# Shaping a minibinder for a Scytonema response regulator

A single phenylalanine stands out among the aliphatic and charged side chains of this binding site. It belongs to the target, a two-component system response regulator from Scytonema, whose sequence here may be just one domain of the protein.

Target sequence: MANMIMLKNSEKHELYDRQKLFQNLSGLQVLVIDDNADFLNLMVLILEDYGVTVMTAESANEAIEAIKKFTINLLIIDIVMPDEDGFSLIRKIRTLIIPEKRSIPAIALTALDIDAKHNLALVSGFQIYLNKPVELITLIEKIAKLVDKCTCCK

The starting minibinder, 67 residues long: MSKSSFFKERFPEKSAEIFLRRVLELLKEDPNSERAKRYKKAFEKFKKDIAGMKISKEIEELIKKIQ

This is the structural model for those sequences.
Amino acid sequence: MANMIMLKNSEKHELYDRQKLFQNLSGLQVLVIDDNADFLNLMVLILEDYGVTVMTAESANEAIEAIKKFTINLLIIDIVMPDEDGFSLIRKIRTLIIPEKRSIPAIALTALDIDAKHNLALVSGFQIYLNKPVELITLIEKIAKLVDKCTCCK
Amino acid sequence: MSKSSFFKERFPEKSAEIFLRRVLELLKEDPNSERAKRYKKAFEKFKKDIAGMKISKEIEELIKKIQ
């Protein structure tokens, strides 16, 4: 039986097993919101390897439309976007009429150097706030944590 | 250089390595699969994004293996 934890000094592969994460994340529907299409395309490729269905939005307006139309289990929101930023977007989401859409867990990603501990009002509405650059494995682990699929773990 | 800084903020070195190793893996399995083609397209964009940036020996070696 191969062990996924094999290279301690290889930070690139430690603490994850793609097959086990696939089992935990398969069937999850995630909306990724970022104005950078290249980033969105990359997120689709990577998350799909874990069985995630990924929807994308390039703007706050697109995100709201997607949330209203589709079942979404988790949001990944880039804070810095033209026109309407991720802070404004999360405020709108948290006031939606339908409770299950209003309460979708959200991860914030940002290049902004904001200390979330000292700006709690600003980051309100997000369950996790991550500064870019964020490591892929960290993001995937945070996704798994938020959706609480432990009862499905093997 | 805001472009260089911007890339580093979006795709850190450890994640770049994981991505590149996945590209290599998919090309070895079936280079004509839809997934391999999509990853290869993303790889070409990645090369453009890091042009002129200082990259580790490890990343450089992975890029060579894919090409």
């Amino acid at each position: 039986m191969a062990n996924m934890i094999m290279l301690k000094n290889s930070e690139k592969h430690e603490l994850y097993d793609r097959q086990k994460l696939f089992q935990n994340l398969s069937g999850l529907q995630v909306l990724v919101i970022d104005d950078n299409a290249d980033f969105l395309n990359l997120m689709v490729l990577i998350l799909e390897d874990y069985g995630v269905t990924v929807m994308t939005a390039e703007s706050a307006n697109e995100a709201i439309e997607a949330i209203k139309k589709f079942t979404i289990n988790l949001l990944i929101i880039d804070i810095v976007m033209p026109d309407e930023d991720g802070f404004s977007l999360i405020r709108k989401i948290r006031t939606l009429i339908i409770p299950e859409k209003r309460s979708i867990p959200a991860i914030a990603l940002t290049a902004l150097d904001i200390d979330a501990k000292h700006n709690l009002a600003l980051v309100s509405g997000f369950q996790i706030y991550l500064n870019k650059p964020v490591e892929l494995i960290t993001l995937i682990e945070k996704i798994a944590k938020l959706v609480d699929k432990c009862t499905c773990c093997k | 250089m805001s472009k260089s800084s911007f890339f580093k903020e979006r795709f850190p070195e450890k994640s770049a390595e994981i991505f590149l190793r996945r590209v290599l893996e998919l090309l070895k399995e079936d280079p004509n699969s839809e997934r391999a083609k999509r990853y290869k397209k993303a790889f070409e964009k990645f090369k453009k994004d890091i042009a002129g940036m200082k990259i580790s020996k490890e990343i450089e070696e992975l890029i060579k293996k894919i090409q």

All structures and all gains or losses in binding below are computed predictions, with no measurement to confirm them.

At the start, the binder's first helix and the loop after it meet target D34, L42 and the K132 to E135 loop. Its second helix reaches target L136, R18 and D49, and its third lies along target D38, L45, E48 and D49. Each design makes its substitutions in the best design so far.

1. R21->N + E58->Q leaves predicted affinity about the same. In the binder's second helix, R21 hydrogen bonds to and rests against target H13, whereas the asparagine has no steady partner. Position 58, in the fourth helix, has none before or after. Although the pose shifts, the H13 contact appears dispensable. The starting design stays.

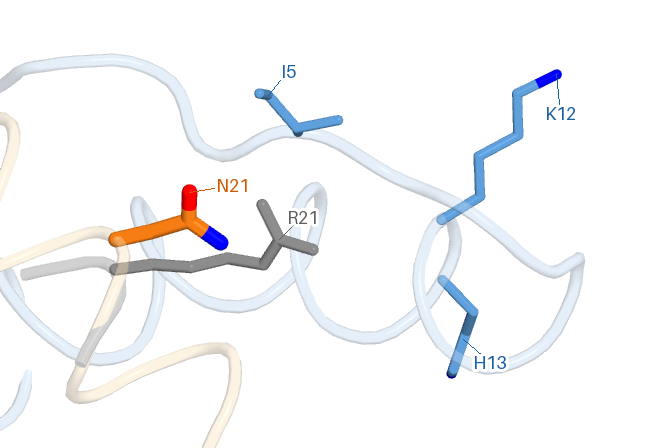
R21->N near target I5, K12 and H13, with the old side chain in gray, the new one in orange and target residues in blue. Here and below, any dashes link polar atoms that lie close in one sampled model; the discussion ignores those that don't recur across predictions.

2. E9->M + F11->V is predicted to weaken binding and is dropped. Binder E9, in the first helix, only grazes target K132 and P133, while F11, in the following loop, lies against target L42. The variant cannot be placed reliably. Valine may be too small to replace the ring, but the two effects are not separated.

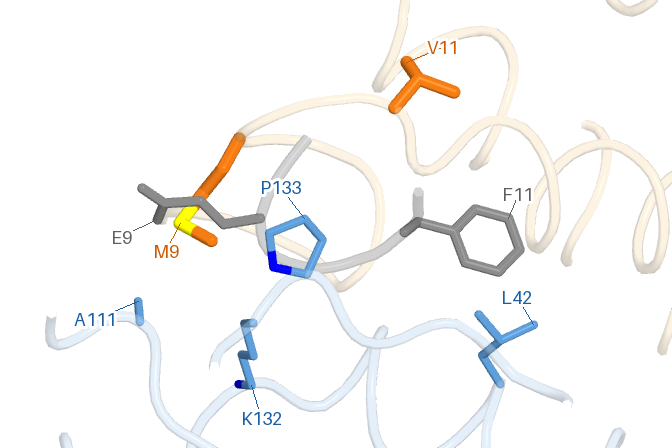
E9->M + F11->V laid onto the earlier pose, with target L42, A111, K132 and P133.

3. F11->I + Y39->V gives a far poorer predicted binder and is discarded. Besides the ring facing target L42, it removes a third-helix tyrosine that touches target L45 and hydrogen bonds to the L45 backbone and to D49. No dependable pose emerges. Shorter, branched side chains plausibly lack the reach needed at one or both positions.

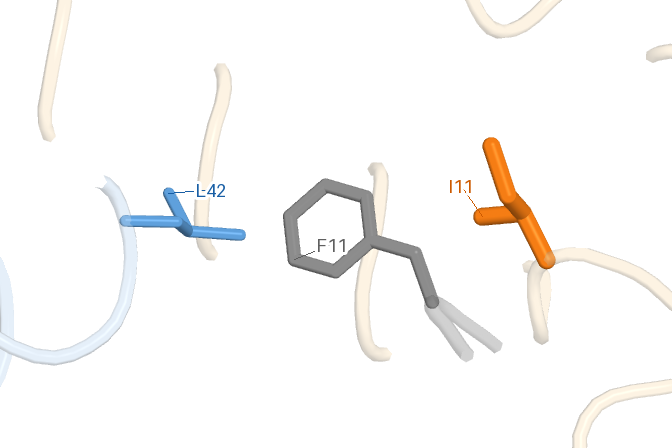
F11->I laid onto the earlier pose, beside target L42.

4. R21->V is predicted to be tolerated, without a gain that would carry it forward. Valine gives up the contacts with target H13 and merely brushes target L7, again suggesting that this arginine contributes little.

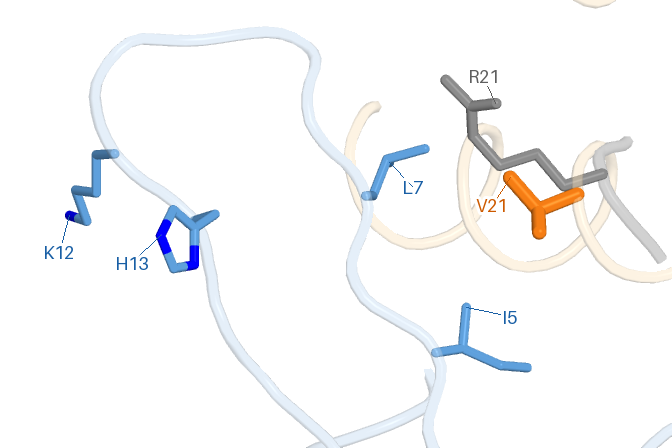
R21->V with target I5, L7, K12 and H13.

5. With E9->F, predicted affinity is essentially unchanged. Where glutamate hardly reaches the target, the new ring settles against target F39 and K132. The pose shifts, and binder R10 no longer sits close to the like charge of K132. These contacts look helpful and do not explain the lack of gain. E9 stays.

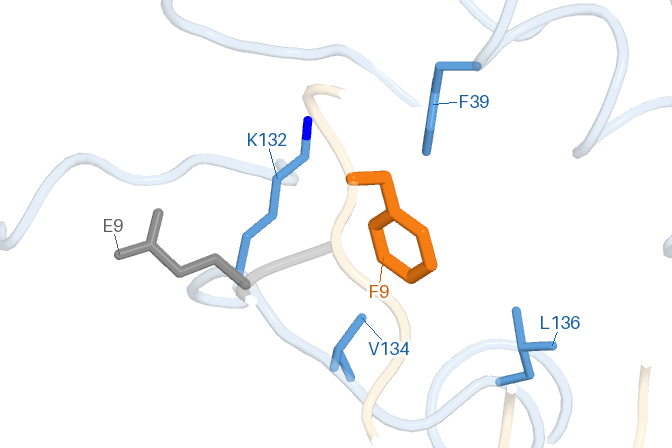
E9->F with target F39, K132, V134 and L136, the old binder laid onto the new pose.

6. S15->D is predicted to be damaging and is not kept. This second-helix serine fits against target L136 and hydrogen bonds to its backbone and to target E135. With aspartate, the binder's placement becomes uncertain. A negative charge beside E135, in a space suited to a small hydroxyl, is a likely cause.

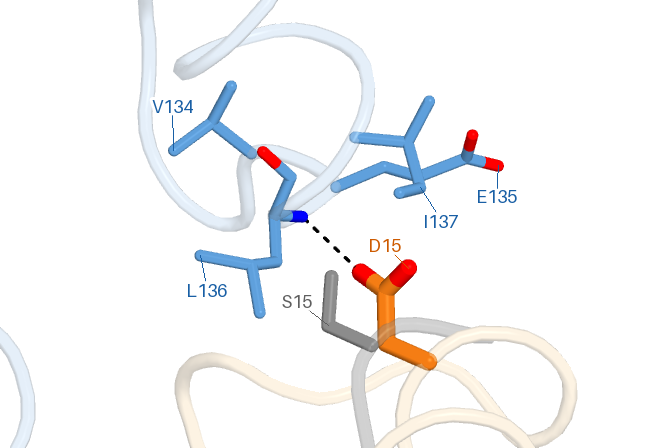
S15->D beside target V134, E135, L136 and I137.

7. E17->L is about level by the score, so the starting design remains. The second-helix glutamate only skims target H13, and leucine makes no lasting contact. Added hydrophobic surface probably offers little without a partner to bury it against.

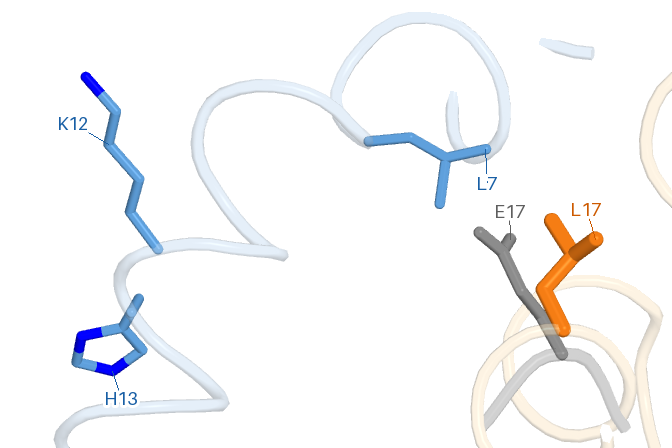
E17->L with target L7, K12 and H13.

8. For R38->K + Y39->F, predicted affinity is much lower, and neither is retained. In the third helix, binder R38 leans on target L45 and forms a salt bridge with E48, while Y39 hydrogen bonds to target D49 and the L45 backbone. The variant has no convincing pose. Phenylalanine keeps the ring but lacks the hydroxyl, a possible explanation that this pair alone cannot establish.

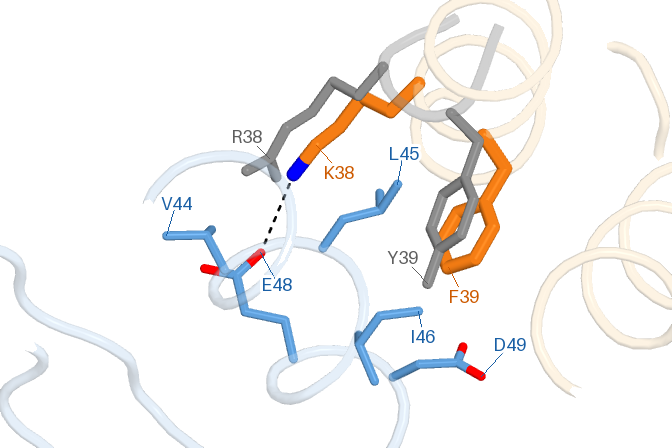
R38->K + Y39->F with target V44, L45, I46, E48 and D49.

9. E9->H + S15->W is inferior by the score and is set aside. Binder E9 has only glancing contacts to lose, but S15 nestles against target E135 and L136. The modelled complex is too uncertain to show new contacts, though tryptophan may well crowd the serine's space.

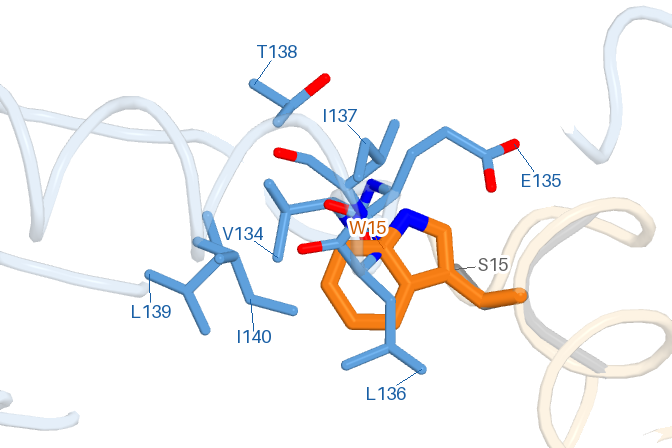
S15->W laid onto the earlier pose, with target residues V134 through I140.

10. R10->Y + P12->T is predicted to strengthen binding greatly. In the first helix, R10 pairs with target D34 but sits near the positive K132. Tyrosine hydrogen bonds to D34 and fits against target D34, N36, F39 and K132. In the loop, threonine keeps proline's contacts with target P133 and E135, and both new residues make backbone hydrogen bonds with the backbone of target V134. Elsewhere, binder E9 gains a salt bridge to K132, binder I18 meets target I137, and binder S15 trades a hydrogen bond to E135 for one to the V134 backbone. Charge relief, aromatic packing and a backbone NH that proline lacks could all contribute. This becomes the best design so far.

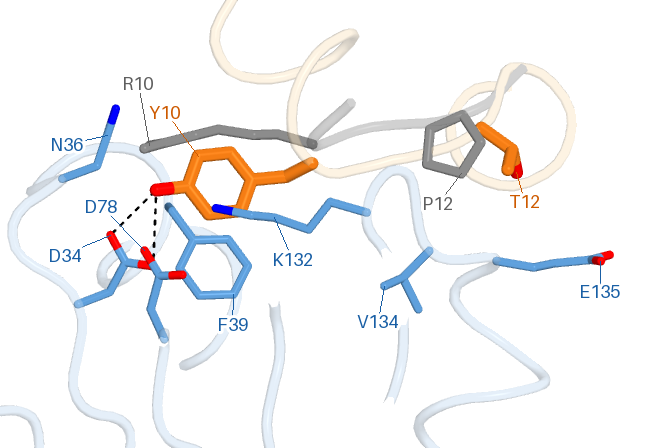
R10->Y + P12->T among target D34, N36, F39, D78, K132, V134 and E135.

11. R38->K makes little difference to predicted affinity and is not adopted. Lysine still lies on target L45 but loses the salt bridge to E48, and binder K14 leaves target E135. That bridge seems optional, which points toward Y39->F as the trouble in design 8, although the background has since changed.

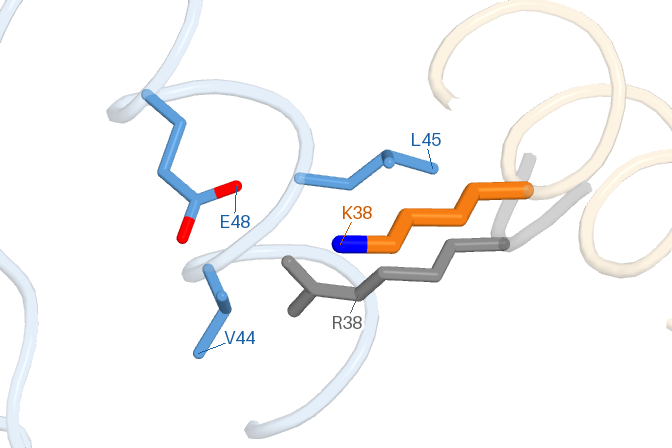
R38->K beside target V44, L45 and E48.

12. Y10->D + R22->H is predicted to be severely damaging and is rejected. It replaces both the ring against target F39 and a second-helix arginine that pairs with target D49, and no trustworthy pose remains. Aspartate may be repelled by target D34, and the shorter, mostly neutral histidine is unlikely to preserve a salt bridge. Either could account for the loss.

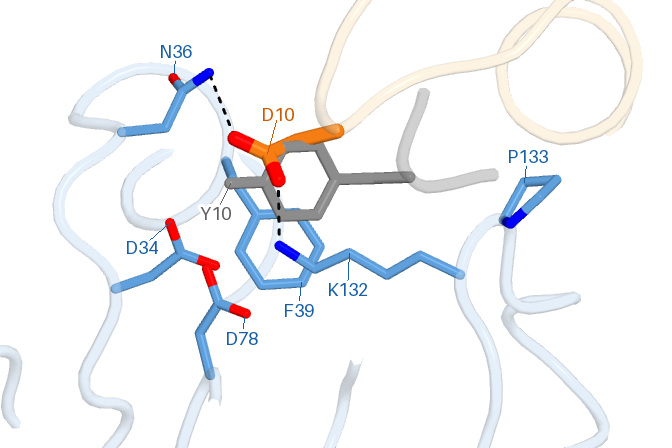
Y10->D with target D34, N36, F39, D78, K132 and P133.

13. T12->V + R38->Q yields a comparable predicted binder, leaving the best design so far in place. Valine preserves the backbone hydrogen bond with target V134, so threonine's hydroxyl looks unnecessary. Glutamine stays on target L45 without the E48 salt bridge. Binder R35 picks up that bridge and a hydrogen bond to the L45 backbone, perhaps compensating.

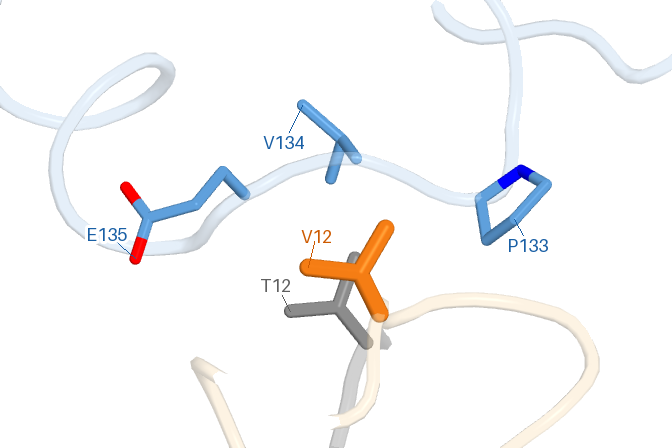
T12->V beside target P133, V134 and E135.

14. R35->H is neutral by the score and is not carried forward. At this third-helix position, a salt bridge to target D49 gives way to a hydrogen bond and close packing with the same residue. A full positive charge appears unnecessary here.

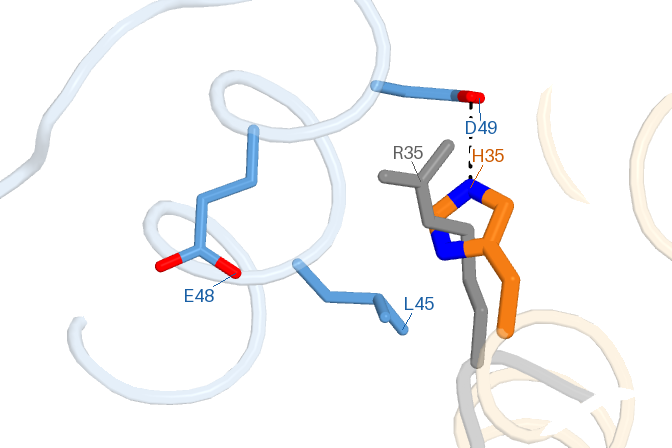
R35->H with target L45, E48 and D49.

15. F6->E lowers predicted affinity sharply, so F6 stays. The first-helix ring covers target D38, F39 and L42, while glutamate holds no steady contact. Binder Y10 also loses target D34, and binder E9 loses its bridge to K132, despite new hydrogen bonds to target N36. Removing hydrophobic cover and adding an acid near D38 probably unsettles this whole corner.

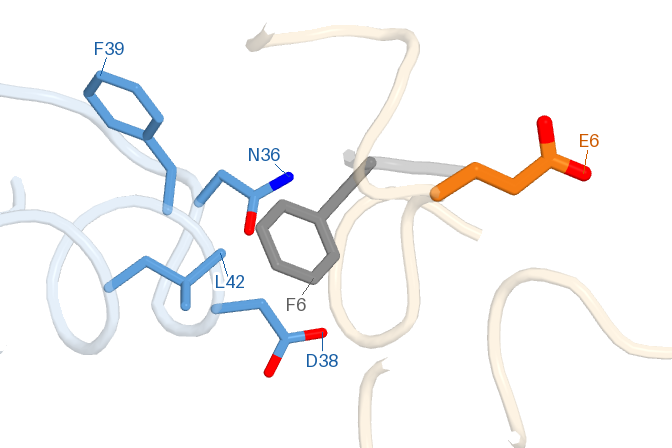
F6->E near target N36, D38, F39 and L42.

16. R35->L is predicted to be advantageous. Leucine rests against target D49 where arginine formed a salt bridge, an exchange that does not readily explain a gain. Binder R22 already pairs with D49, so a second arginine may be redundant, and a less flexible, uncharged side chain may cost less to hold there. This is now the best design so far, carrying Y10, T12 and L35.

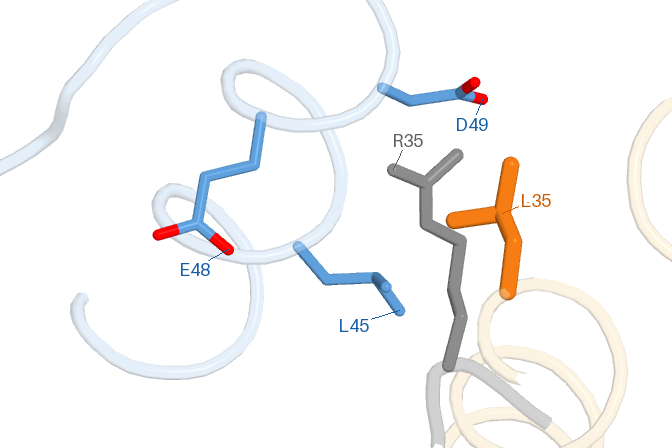
R35->L with target L45, E48 and D49.

17. E9->G + L35->R is far inferior by the score and is dropped. Arginine restores the bridge to target D49, and glycine, like glutamate in this pose, scarcely meets target K132 and P133. Binder F6, however, loses target D38 and F39. Undoing the previous gain probably explains part of the fall, and glycine may add to it by loosening the first helix.

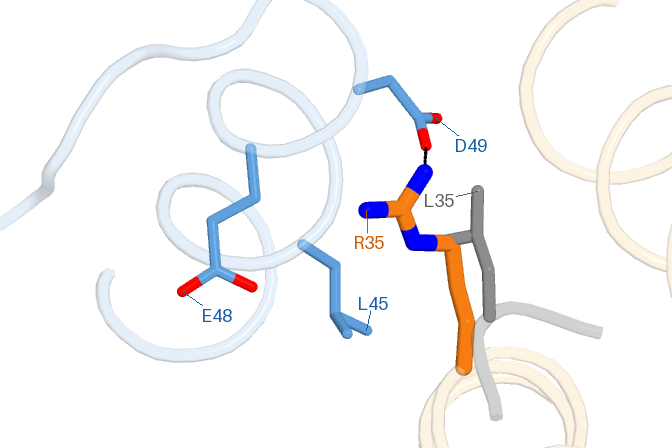
L35->R with target L45, E48 and D49.

18. F6->I + F11->M makes a poorer predicted binder and is not kept. Isoleucine retains target D38 and F39 but misses L42. Binder F11 by now spans target F39, L42, M43, V134 and L136, of which methionine reaches only M43 and L136. Hydrophobicity alone seems insufficient at one or both positions.

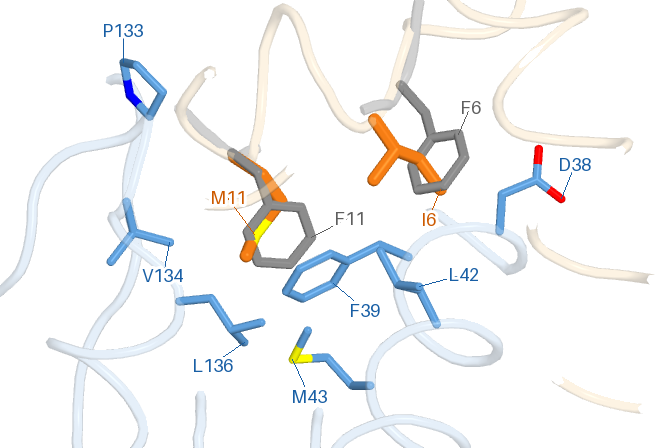
F6->I + F11->M among target D38, F39, L42, M43, P133, V134 and L136.

The overall best is design 16, which combines R10->Y + P12->T + R35->L and is a far better predicted binder than the start, with a confidently modelled interface.

Final sequence: MSKSSFFKEYFTEKSAEIFLRRVLELLKEDPNSELAKRYKKAFEKFKKDIAGMKISKEIEELIKKIQ

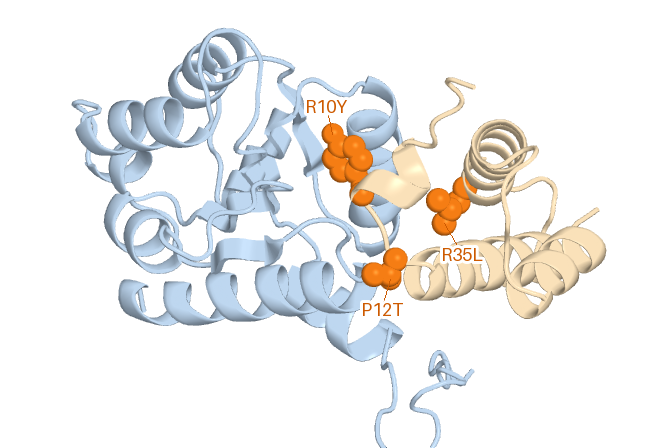
The final complex, with the target pale blue, the binder pale orange and side chains that differ from the start as orange spheres.

What does this target want? The predictions favor aromatic side chains around its F39 and L42: phenylalanine at binder positions 6 and 11, and at 10 a tyrosine that also hydrogen bonds to target D34. Of these, only position 6 is tested alone. Along the target's V134 loop they favor backbone hydrogen bonding, with threonine or valine at binder position 12 and a small serine at 15.

Around target D49, the favored binder keeps Y39 and R22 as polar partners, on evidence from paired substitutions, and places leucine at 35. Binder positions 17, 21, 38 and 58 tolerate the replacements tried. The predictions argue against acids at binder positions 6 and 15, and probably 10, each of which lies near a target carboxylate. Less directly, they also discourage replacing the interface rings with non-aromatic side chains, adding bulk at 15, or putting glycine at 9 in the first helix.